# Editing a nanobody against a HigA family antidote protein

A tryptophan sits among the greasy helical side chains of this site, with histidine, glutamate and two phenylalanines nearby. The target is an addiction module antidote protein of the HigA family, from Acidobacteriota. Nothing here has been assayed: all structures and binding effects are model predictions.

Target: MVMQEGNIQRRVRPTHPGAVLRHMLEELTTDERDQFATLTPKELAKRLGVPARAINELIHERRAMTADMAIRLSRVFKTTPDIWMNLQKAVDLWDAAQANKNQYAKLRPIAA

Starting nanobody: EVQLVESGGGLVQAGGSLRLSCVASGITSGLLFMAWYRQPPGNERDWVATIIGGFTKYADSVKGRFTVSRDNAKNTLYLQMNSLEPEDTATYYCWDMVDEIWGQGTLVTVSS

Here is the predicted structure of the unmutated complex.
Amino acid sequence: MVMQEGNIQRRVRPTHPGAVLRHMLEELTTDERDQFATLTPKELAKRLGVPARAINELIHERRAMTADMAIRLSRVFKTTPDIWMNLQKAVDLWDAAQANKNQYAKLRPIAA
Amino acid sequence: EVQLVESGGGLVQAGGSLRLSCVASGITSGLLFMAWYRQPPGNERDWVATIIGGFTKYADSVKGRFTVSRDNAKNTLYLQMNSLEPEDTATYYCWDMVDEIWGQGTLVTVSS
Repeated sequence: MVMQEGNIQRRVRPTHPGAVLRHMLEELTTDERDQFATLTPKELAKRLGVPARAINELIHERRAMTADMAIRLSRVFKTTPDIWMNLQKAVDLWDAAQANKNQYAKLRPIAA
Repeated sequence: EVQLVESGGGLVQAGGSLRLSCVASGITSGLLFMAWYRQPPGNERDWVATIIGGFTKYADSVKGRFTVSRDNAKNTLYLQMNSLEPEDTATYYCWDMVDEIWGQGTLVTVSS
């Protein structure tokens, strides 16, 4: 059953929430006339009240999305925290399933 | 697998309203970075609107008449279309910009 649920069954890795954030920043800063044109990772970190390293590691997928970061991002981007956390959950389940496939395959349901 | 399914299209008189839905099945980018496109009969697909987090952008031809919204609990993106004109006749598609997945489309016909 584990390998048949949504993200676990996918043939490709789910998109990391950091990659989604990176794409959003790239799109928001494309138009120099846009009010968001200066929303660099450094400026975003400042608005979020976090170190710039936290954002740089996140957008390069070297750091997981945390509940704290999800809440901060939801305030700035007018989203809910759940949308960010669900992305992280999907990638975590996929990564575990790929890394430990043989080990999980040995597990059996509790017999009646 | 991951799918986007549009619905809500139909026949409507000029000046009328319709709300299109785009339901994501499976786990995608959390609908954070989505777009609506339309393809008029015999023409290429045209960009209609983009949603990036909680921010929206619209093509000039639909500004003030169309509104994009998202319901994360239902994994659904909406396009509210008001003051419809015959020129709005098209097949409407949602597009997941991160995962690069199109829906099947839903036909909107606006009669004069």

Numbering is sequential along each chain. Every candidate edits the binder and is compared with the parent sequence, the best design so far. Edits carry forward only where stated.

## T28→W and G53→N

Binder T28 in CDR1 grazes target L87, while G53 in CDR2 grazes target M24, F77 and T79. How does this pair change binding?

Prediction: It leaves binding about as is. The tryptophan packs against target L87 and A90, and the asparagine brushes K78, T79 and I83. The pose shifts, breaking binder G54's backbone hydrogen bond with target F77, so gains and losses may cancel.

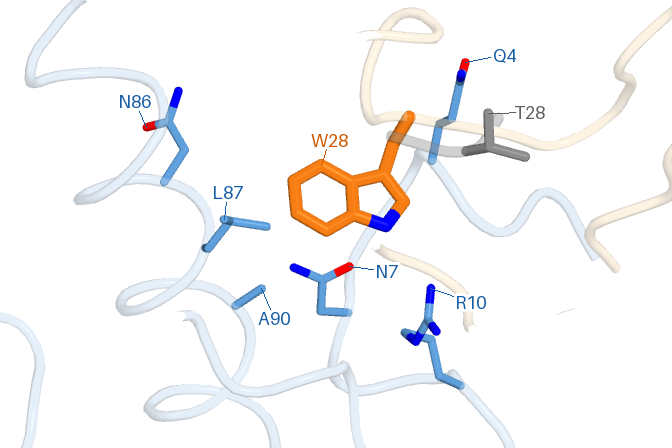
T28→W near target L87 and A90, with the old binder overlaid on the new pose (old side chain gray, new orange, target residues blue). Dashes in these pictures mark polar contacts in a single prediction; the discussion ignores those that don't recur across predictions.

## V98→L

Binder V98 in CDR3 rests against target V20. Does leucine improve recognition?

Prediction: No, recognition worsens sharply. No reliable pose emerges, so contacts cannot explain why such a conservative edit costs so much.

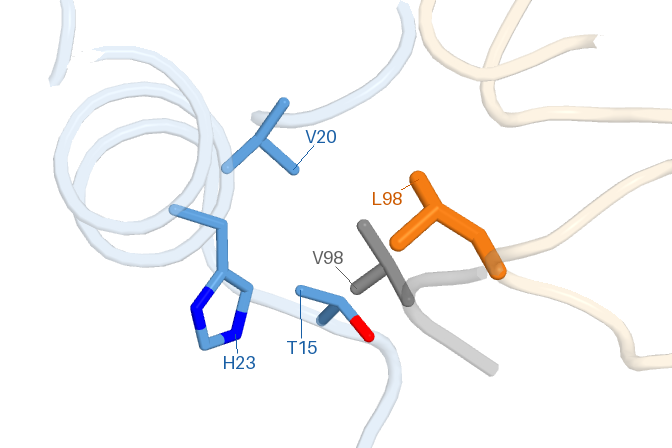
V98→L with target T15, V20 and H23.

## V98→F

Does replacing the same valine, beside target V20, with phenylalanine strengthen, weaken or preserve binding?

Prediction: Preserves it, by this estimate. The ring covers target T15, A19, V20 and H23 without a net benefit. Bulk alone therefore seems not to explain the leucine result.

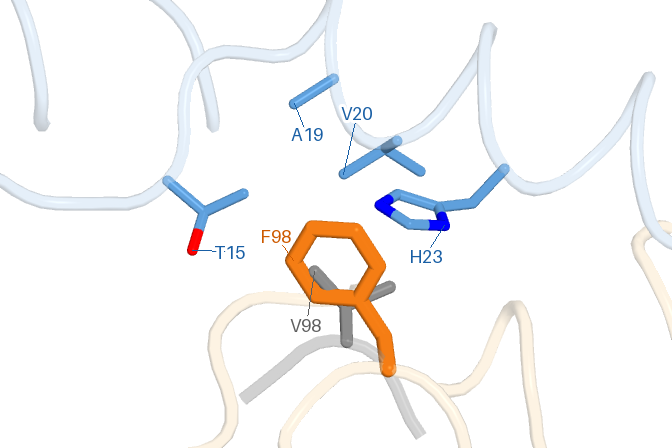
V98→F with target T15, A19, V20 and H23.

## F55→E

Binder F55 in CDR2 lies against target F36, F77 and K78. What does glutamate do to binding?

Prediction: Binding stays much the same. Glutamate keeps only the K78 contact, and in a shifted pose binder Y37 hydrogen-bonds to target E27. The aromatic ring appears replaceable.

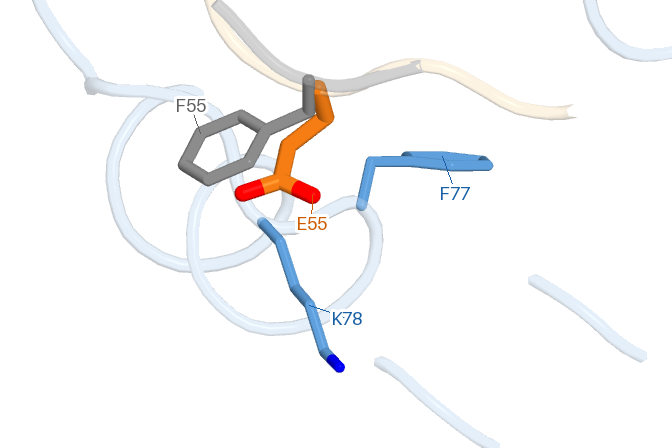
F55→E near target F77 and K78, with the old binder overlaid.

## I52→Q and F55→W

Binder I52 in CDR2 packs against target M24, E27 and L28, and F55 against target F36, F77 and K78. Do glutamine and tryptophan improve recognition?

Prediction: No, recognition worsens, and the pose is uncertain. A polar amide may suit the greasy M24 and L28 poorly, but either edit could be responsible.

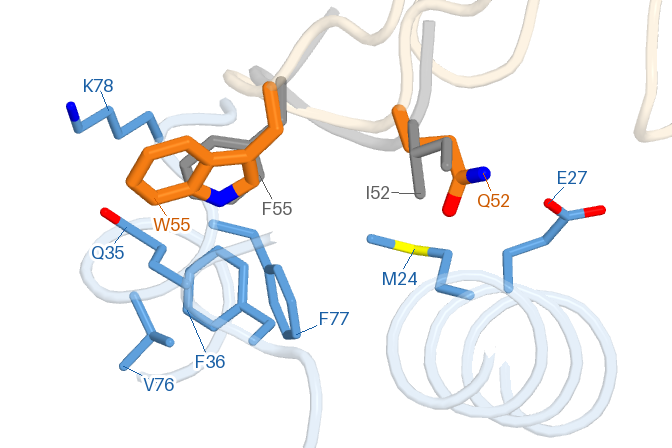
I52→Q and F55→W with target M24, E27, F36 and F77.

## I27→S

Binder I27 in CDR1 contacts target N7. Is binding stronger, weaker or preserved with serine?

Prediction: Stronger, by this estimate. Serine only skims target R10, so new contacts do not explain the gain; a small polar group may simply suit these polar surroundings. I27→S enters the parent sequence.

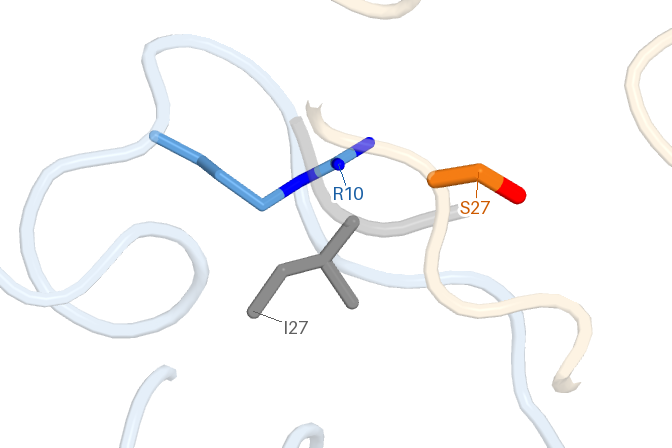
I27→S near target R10, with the old binder overlaid.

## F55→L

Binder F55 still meets target F36, F77 and K78. How does leucine change binding?

Prediction: It makes little difference. Leucine keeps F77 and K78, while a shift moves binder F33 from target H23 and E27 toward V20, T79 and I83. One set of packing contacts seems to substitute for another.

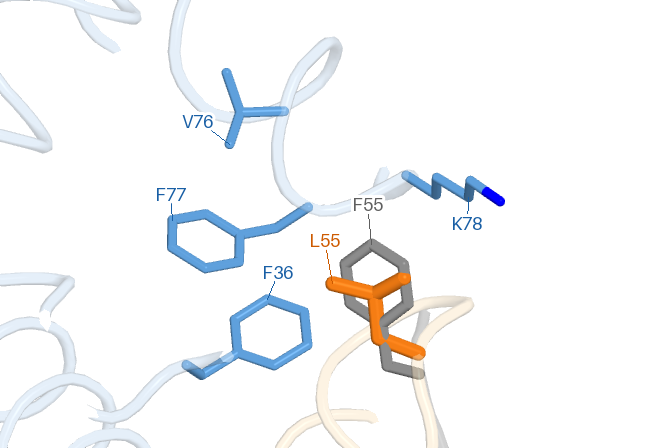
F55→L with target F36, F77 and K78.

## M97→R

Binder M97 in CDR3 makes only glancing contact with target E27. Does arginine confer better recognition?

Prediction: Yes, recognition improves. Arginine packs against target H23 and hydrogen-bonds to it, although binder K57 loses its salt bridge to target D34. A long, positive hydrogen-bond donor plausibly suits a histidine with a glutamate nearby. M97→R is carried forward.

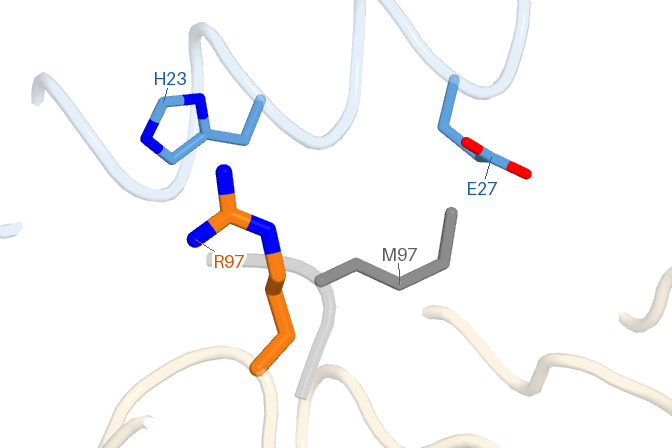
M97→R with target H23 and E27.

## G53→H

Binder G53 lightly touches target F77, K78 and T79. Would histidine strengthen, weaken or preserve binding?

Prediction: Weaken it, by this estimate. Histidine packs against F77 and K78 and hydrogen-bonds to the F77 backbone. However, the pose moves and binder G54 loses its own bond to F77, apparently a poor trade.

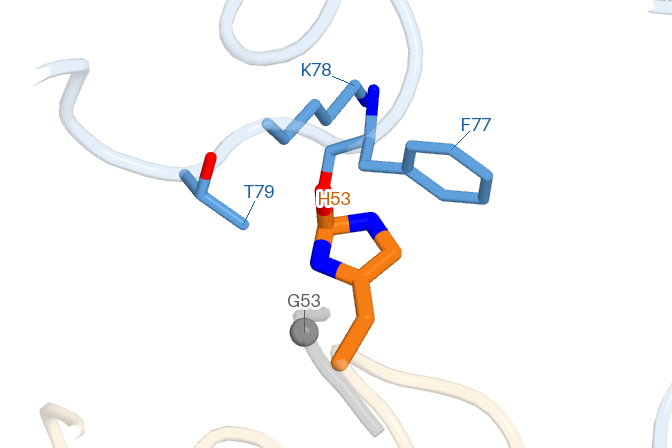
G53→H with target F77, K78 and T79.

## G53→Y

What happens to binding when that glycine, beside target F77, K78 and T79, becomes tyrosine?

Prediction: Binding erodes severely. Tyrosine settles against T79, binder L32 loses that contact, and binder G54's backbone bond breaks again. The ring probably needs more room than the original pose offers.

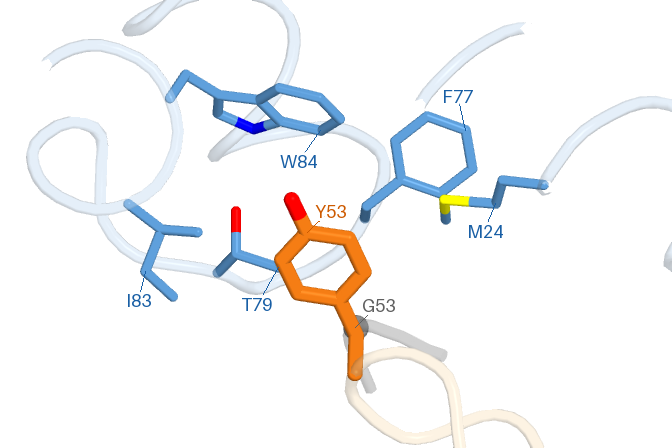
G53→Y with target F77, T79 and W84.

## F55→G

Glycine removes the side chain that binder F55 rests on target F36, F77 and K78. Does recognition improve?

Prediction: No, it worsens. Only a faint touch on F36 remains. Since glutamate and leucine are tolerated, the cost may come from having no side chain at all, or from a floppier loop.

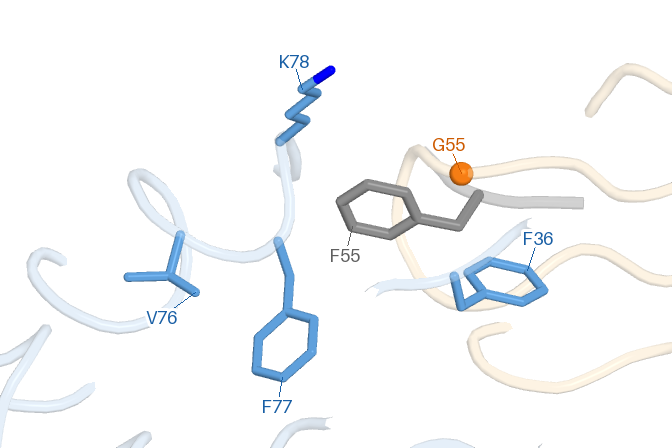
F55→G with target F36, F77 and K78.

## I52→S and F55→N

Binder I52 covers target M24, E27 and L28, while F55 covers target F36, F77 and K78. Do serine and asparagine strengthen, weaken or preserve binding?

Prediction: They weaken it greatly, leaving no dependable pose. Lost hydrophobic packing is a likely cause. Both candidates that make position 52 polar lose ground, though neither isolates that edit.

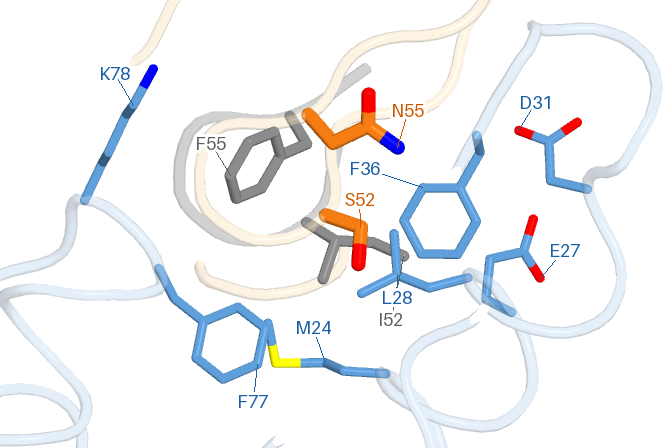
I52→S and F55→N with target M24, L28, F36 and F77.

## G53→V and F55→W

Binder G53 skims target F77, K78 and T79, and F55 leans on target F36, F77 and K78. How does enlarging both change binding?

Prediction: It erodes binding badly. In a shifted pose, valine meets target V20, M24 and W84, and tryptophan meets L28, D34 and F36. Binder L32 loses target T79 and W84, suggesting that the combined bulk displaces useful packing.

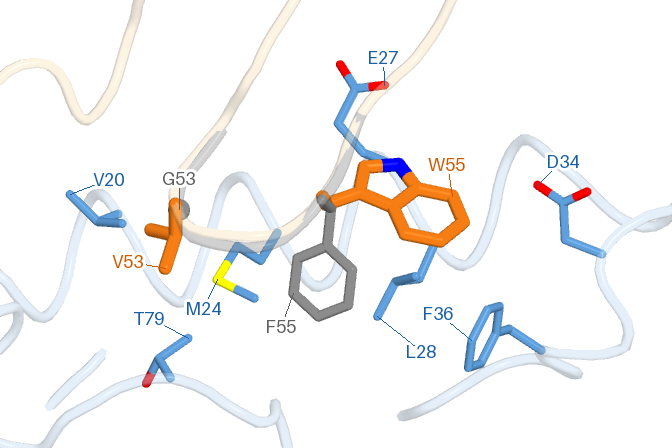
G53→V and F55→W near target V20, M24, L28 and F36, with the old binder overlaid.

## R97→Y

Binder R97 packs against target H23 and hydrogen-bonds to it. Does tyrosine give better recognition?

Prediction: No; recognition is essentially unaffected. Tyrosine merely grazes target E27, much as methionine does. Contacts do not explain this tie, which cautions against crediting arginine's gain to its hydrogen bond alone.

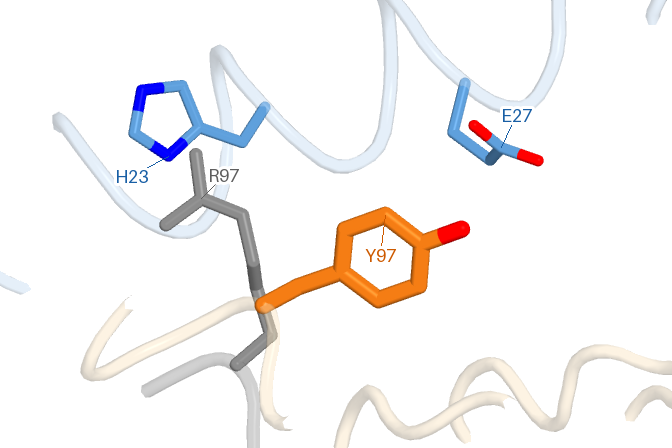
R97→Y with target H23 and E27.

## G53→M

Binder G53 sits just within reach of target F77, K78 and T79. Does flexible methionine strengthen, weaken or preserve binding?

Prediction: Weakens it, by this estimate. Methionine reaches target M24, F77, T79 and W84, but binder G54's backbone bond disappears and binder I52 loses target L28. The added packing seems to come at its neighbours' expense.

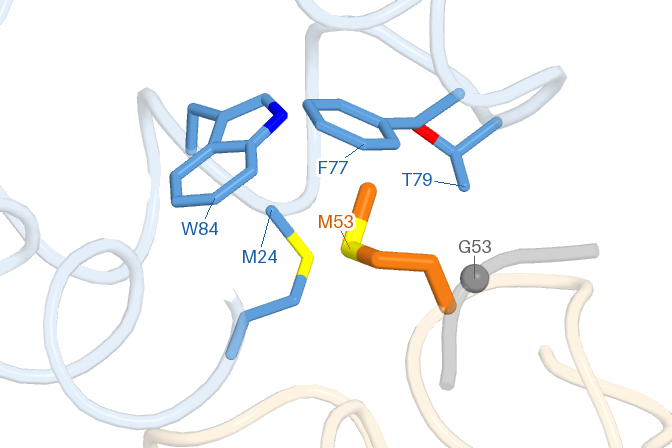
G53→M with target M24, F77, T79 and W84.

## L32→R

Binder L32 in CDR1 nestles among target M24, T79, I83 and W84. What does arginine do to binding?

Prediction: Binding falls steeply, and no trustworthy pose is found. Burying a charge in this largely hydrophobic patch is probably costly.

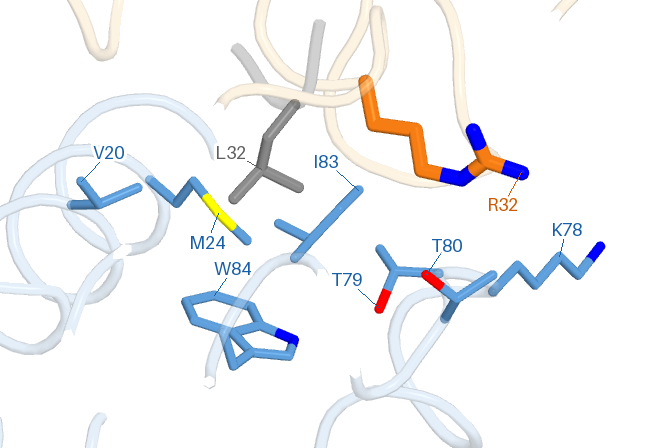
L32→R with target M24, T79, I83 and W84.

## L32→A

Does trimming that leucine, against target M24, T79, I83 and W84, to alanine improve recognition?

Prediction: No, recognition declines. Alanine retains only I83, the pose shifts, and binder K57 loses its salt bridge to target E27. A methyl group seems too small to fill the patch.

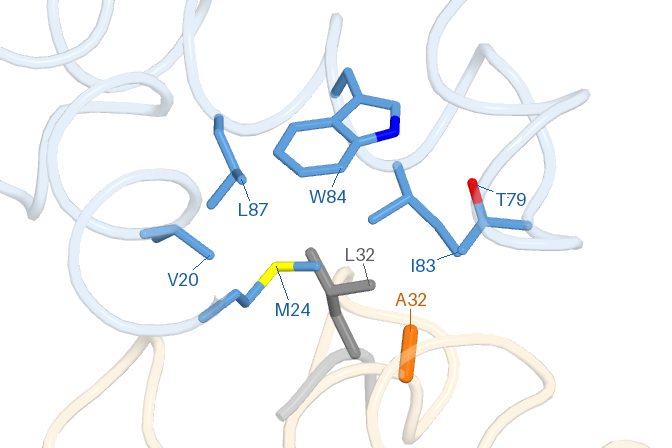
L32→A with target M24, T79, I83 and W84.

## F33→L and F55→V

Binder F33 in CDR1 lies across target H23, M24 and E27, while F55 contacts target F36, F77 and K78. Is binding stronger, weaker or preserved with leucine and valine?

Prediction: Stronger, by this estimate. Leucine keeps the same partners, and valine touches its own only lightly. Binder W47, I52 and K57 gain packing on target R33, F77 and F36 respectively, although K57's salt bridge to target E27 goes. Smaller side chains may let their neighbours approach, but neither edit can be credited alone. Both join the parent sequence.

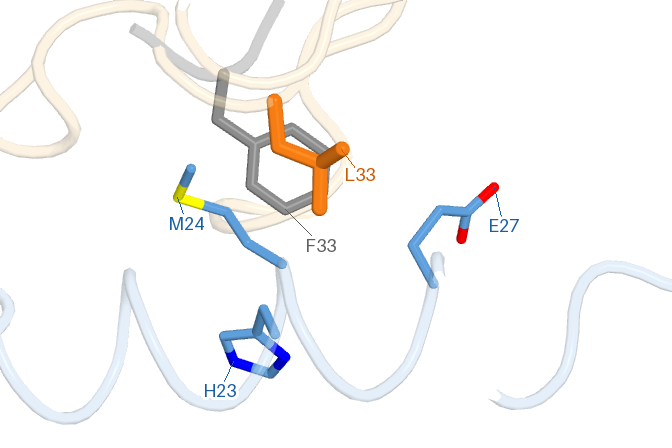
F33→L with target H23, M24 and E27.

## L32→I

Binder L32 now packs against target V20, I83 and W84. How does its isomer change binding?

Prediction: It erodes binding. Isoleucine contacts target M24, T79, I83 and W84, but the pose shifts, and binder T28, I52 and N72 lose target P14, F77 and I83 respectively. Shape appears to matter here as well as hydrophobicity.

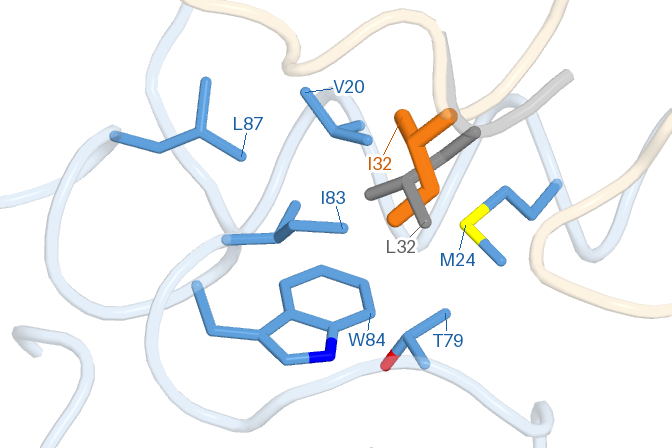
L32→I with target V20, M24, I83 and W84.

## What this target wants from a binder

The best design combines I27→S, F33→L, F55→V and M97→R. It is predicted to bind far better than the starting nanobody, with a confidently modelled interface.

Final sequence: EVQLVESGGGLVQAGGSLRLSCVASGSTSGLLLMAWYRQPPGNERDWVATIIGGVTKYADSVKGRFTVSRDNAKNTLYLQMNSLEPEDTATYYCWDRVDEIWGQGTLVTVSS

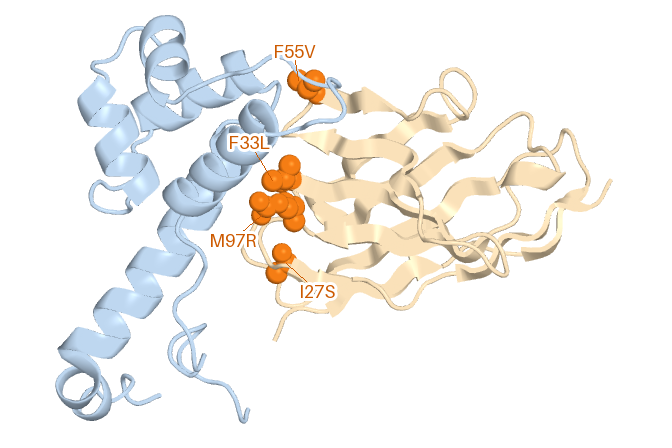
The whole final complex, with the target pale blue, the binder pale orange and the edited side chains as orange spheres.

The predictions favor a hydrophobic core of medium-sized side chains. Binder L32 covers target V20, I83 and W84, and outperforms smaller, charged and differently branched replacements. Binder L33 lies on target H23, M24 and E27, while binder I52 spans target M24, E27, L28, F36 and F77. Polar residues at 52 look risky, though they are tested only in pairs.

In CDR2, the predictions favor glycine at 53, which probably leaves room for binder G54's backbone bond to target F77. Position 55 accepts several side chains, with valine favored alongside L33, but suffers with glycine.

Around the core, they favor serine at binder 27 and arginine at 97, which ends up hydrogen-bonded to target H23 and salt-bridged to E27, although tyrosine does about as well when tested. Position 98, beside target V20, accepts valine or phenylalanine but not leucine. Above all, avoid charge at 32 and bulk at 53: extra contacts bring no predicted gain when they dislodge existing ones.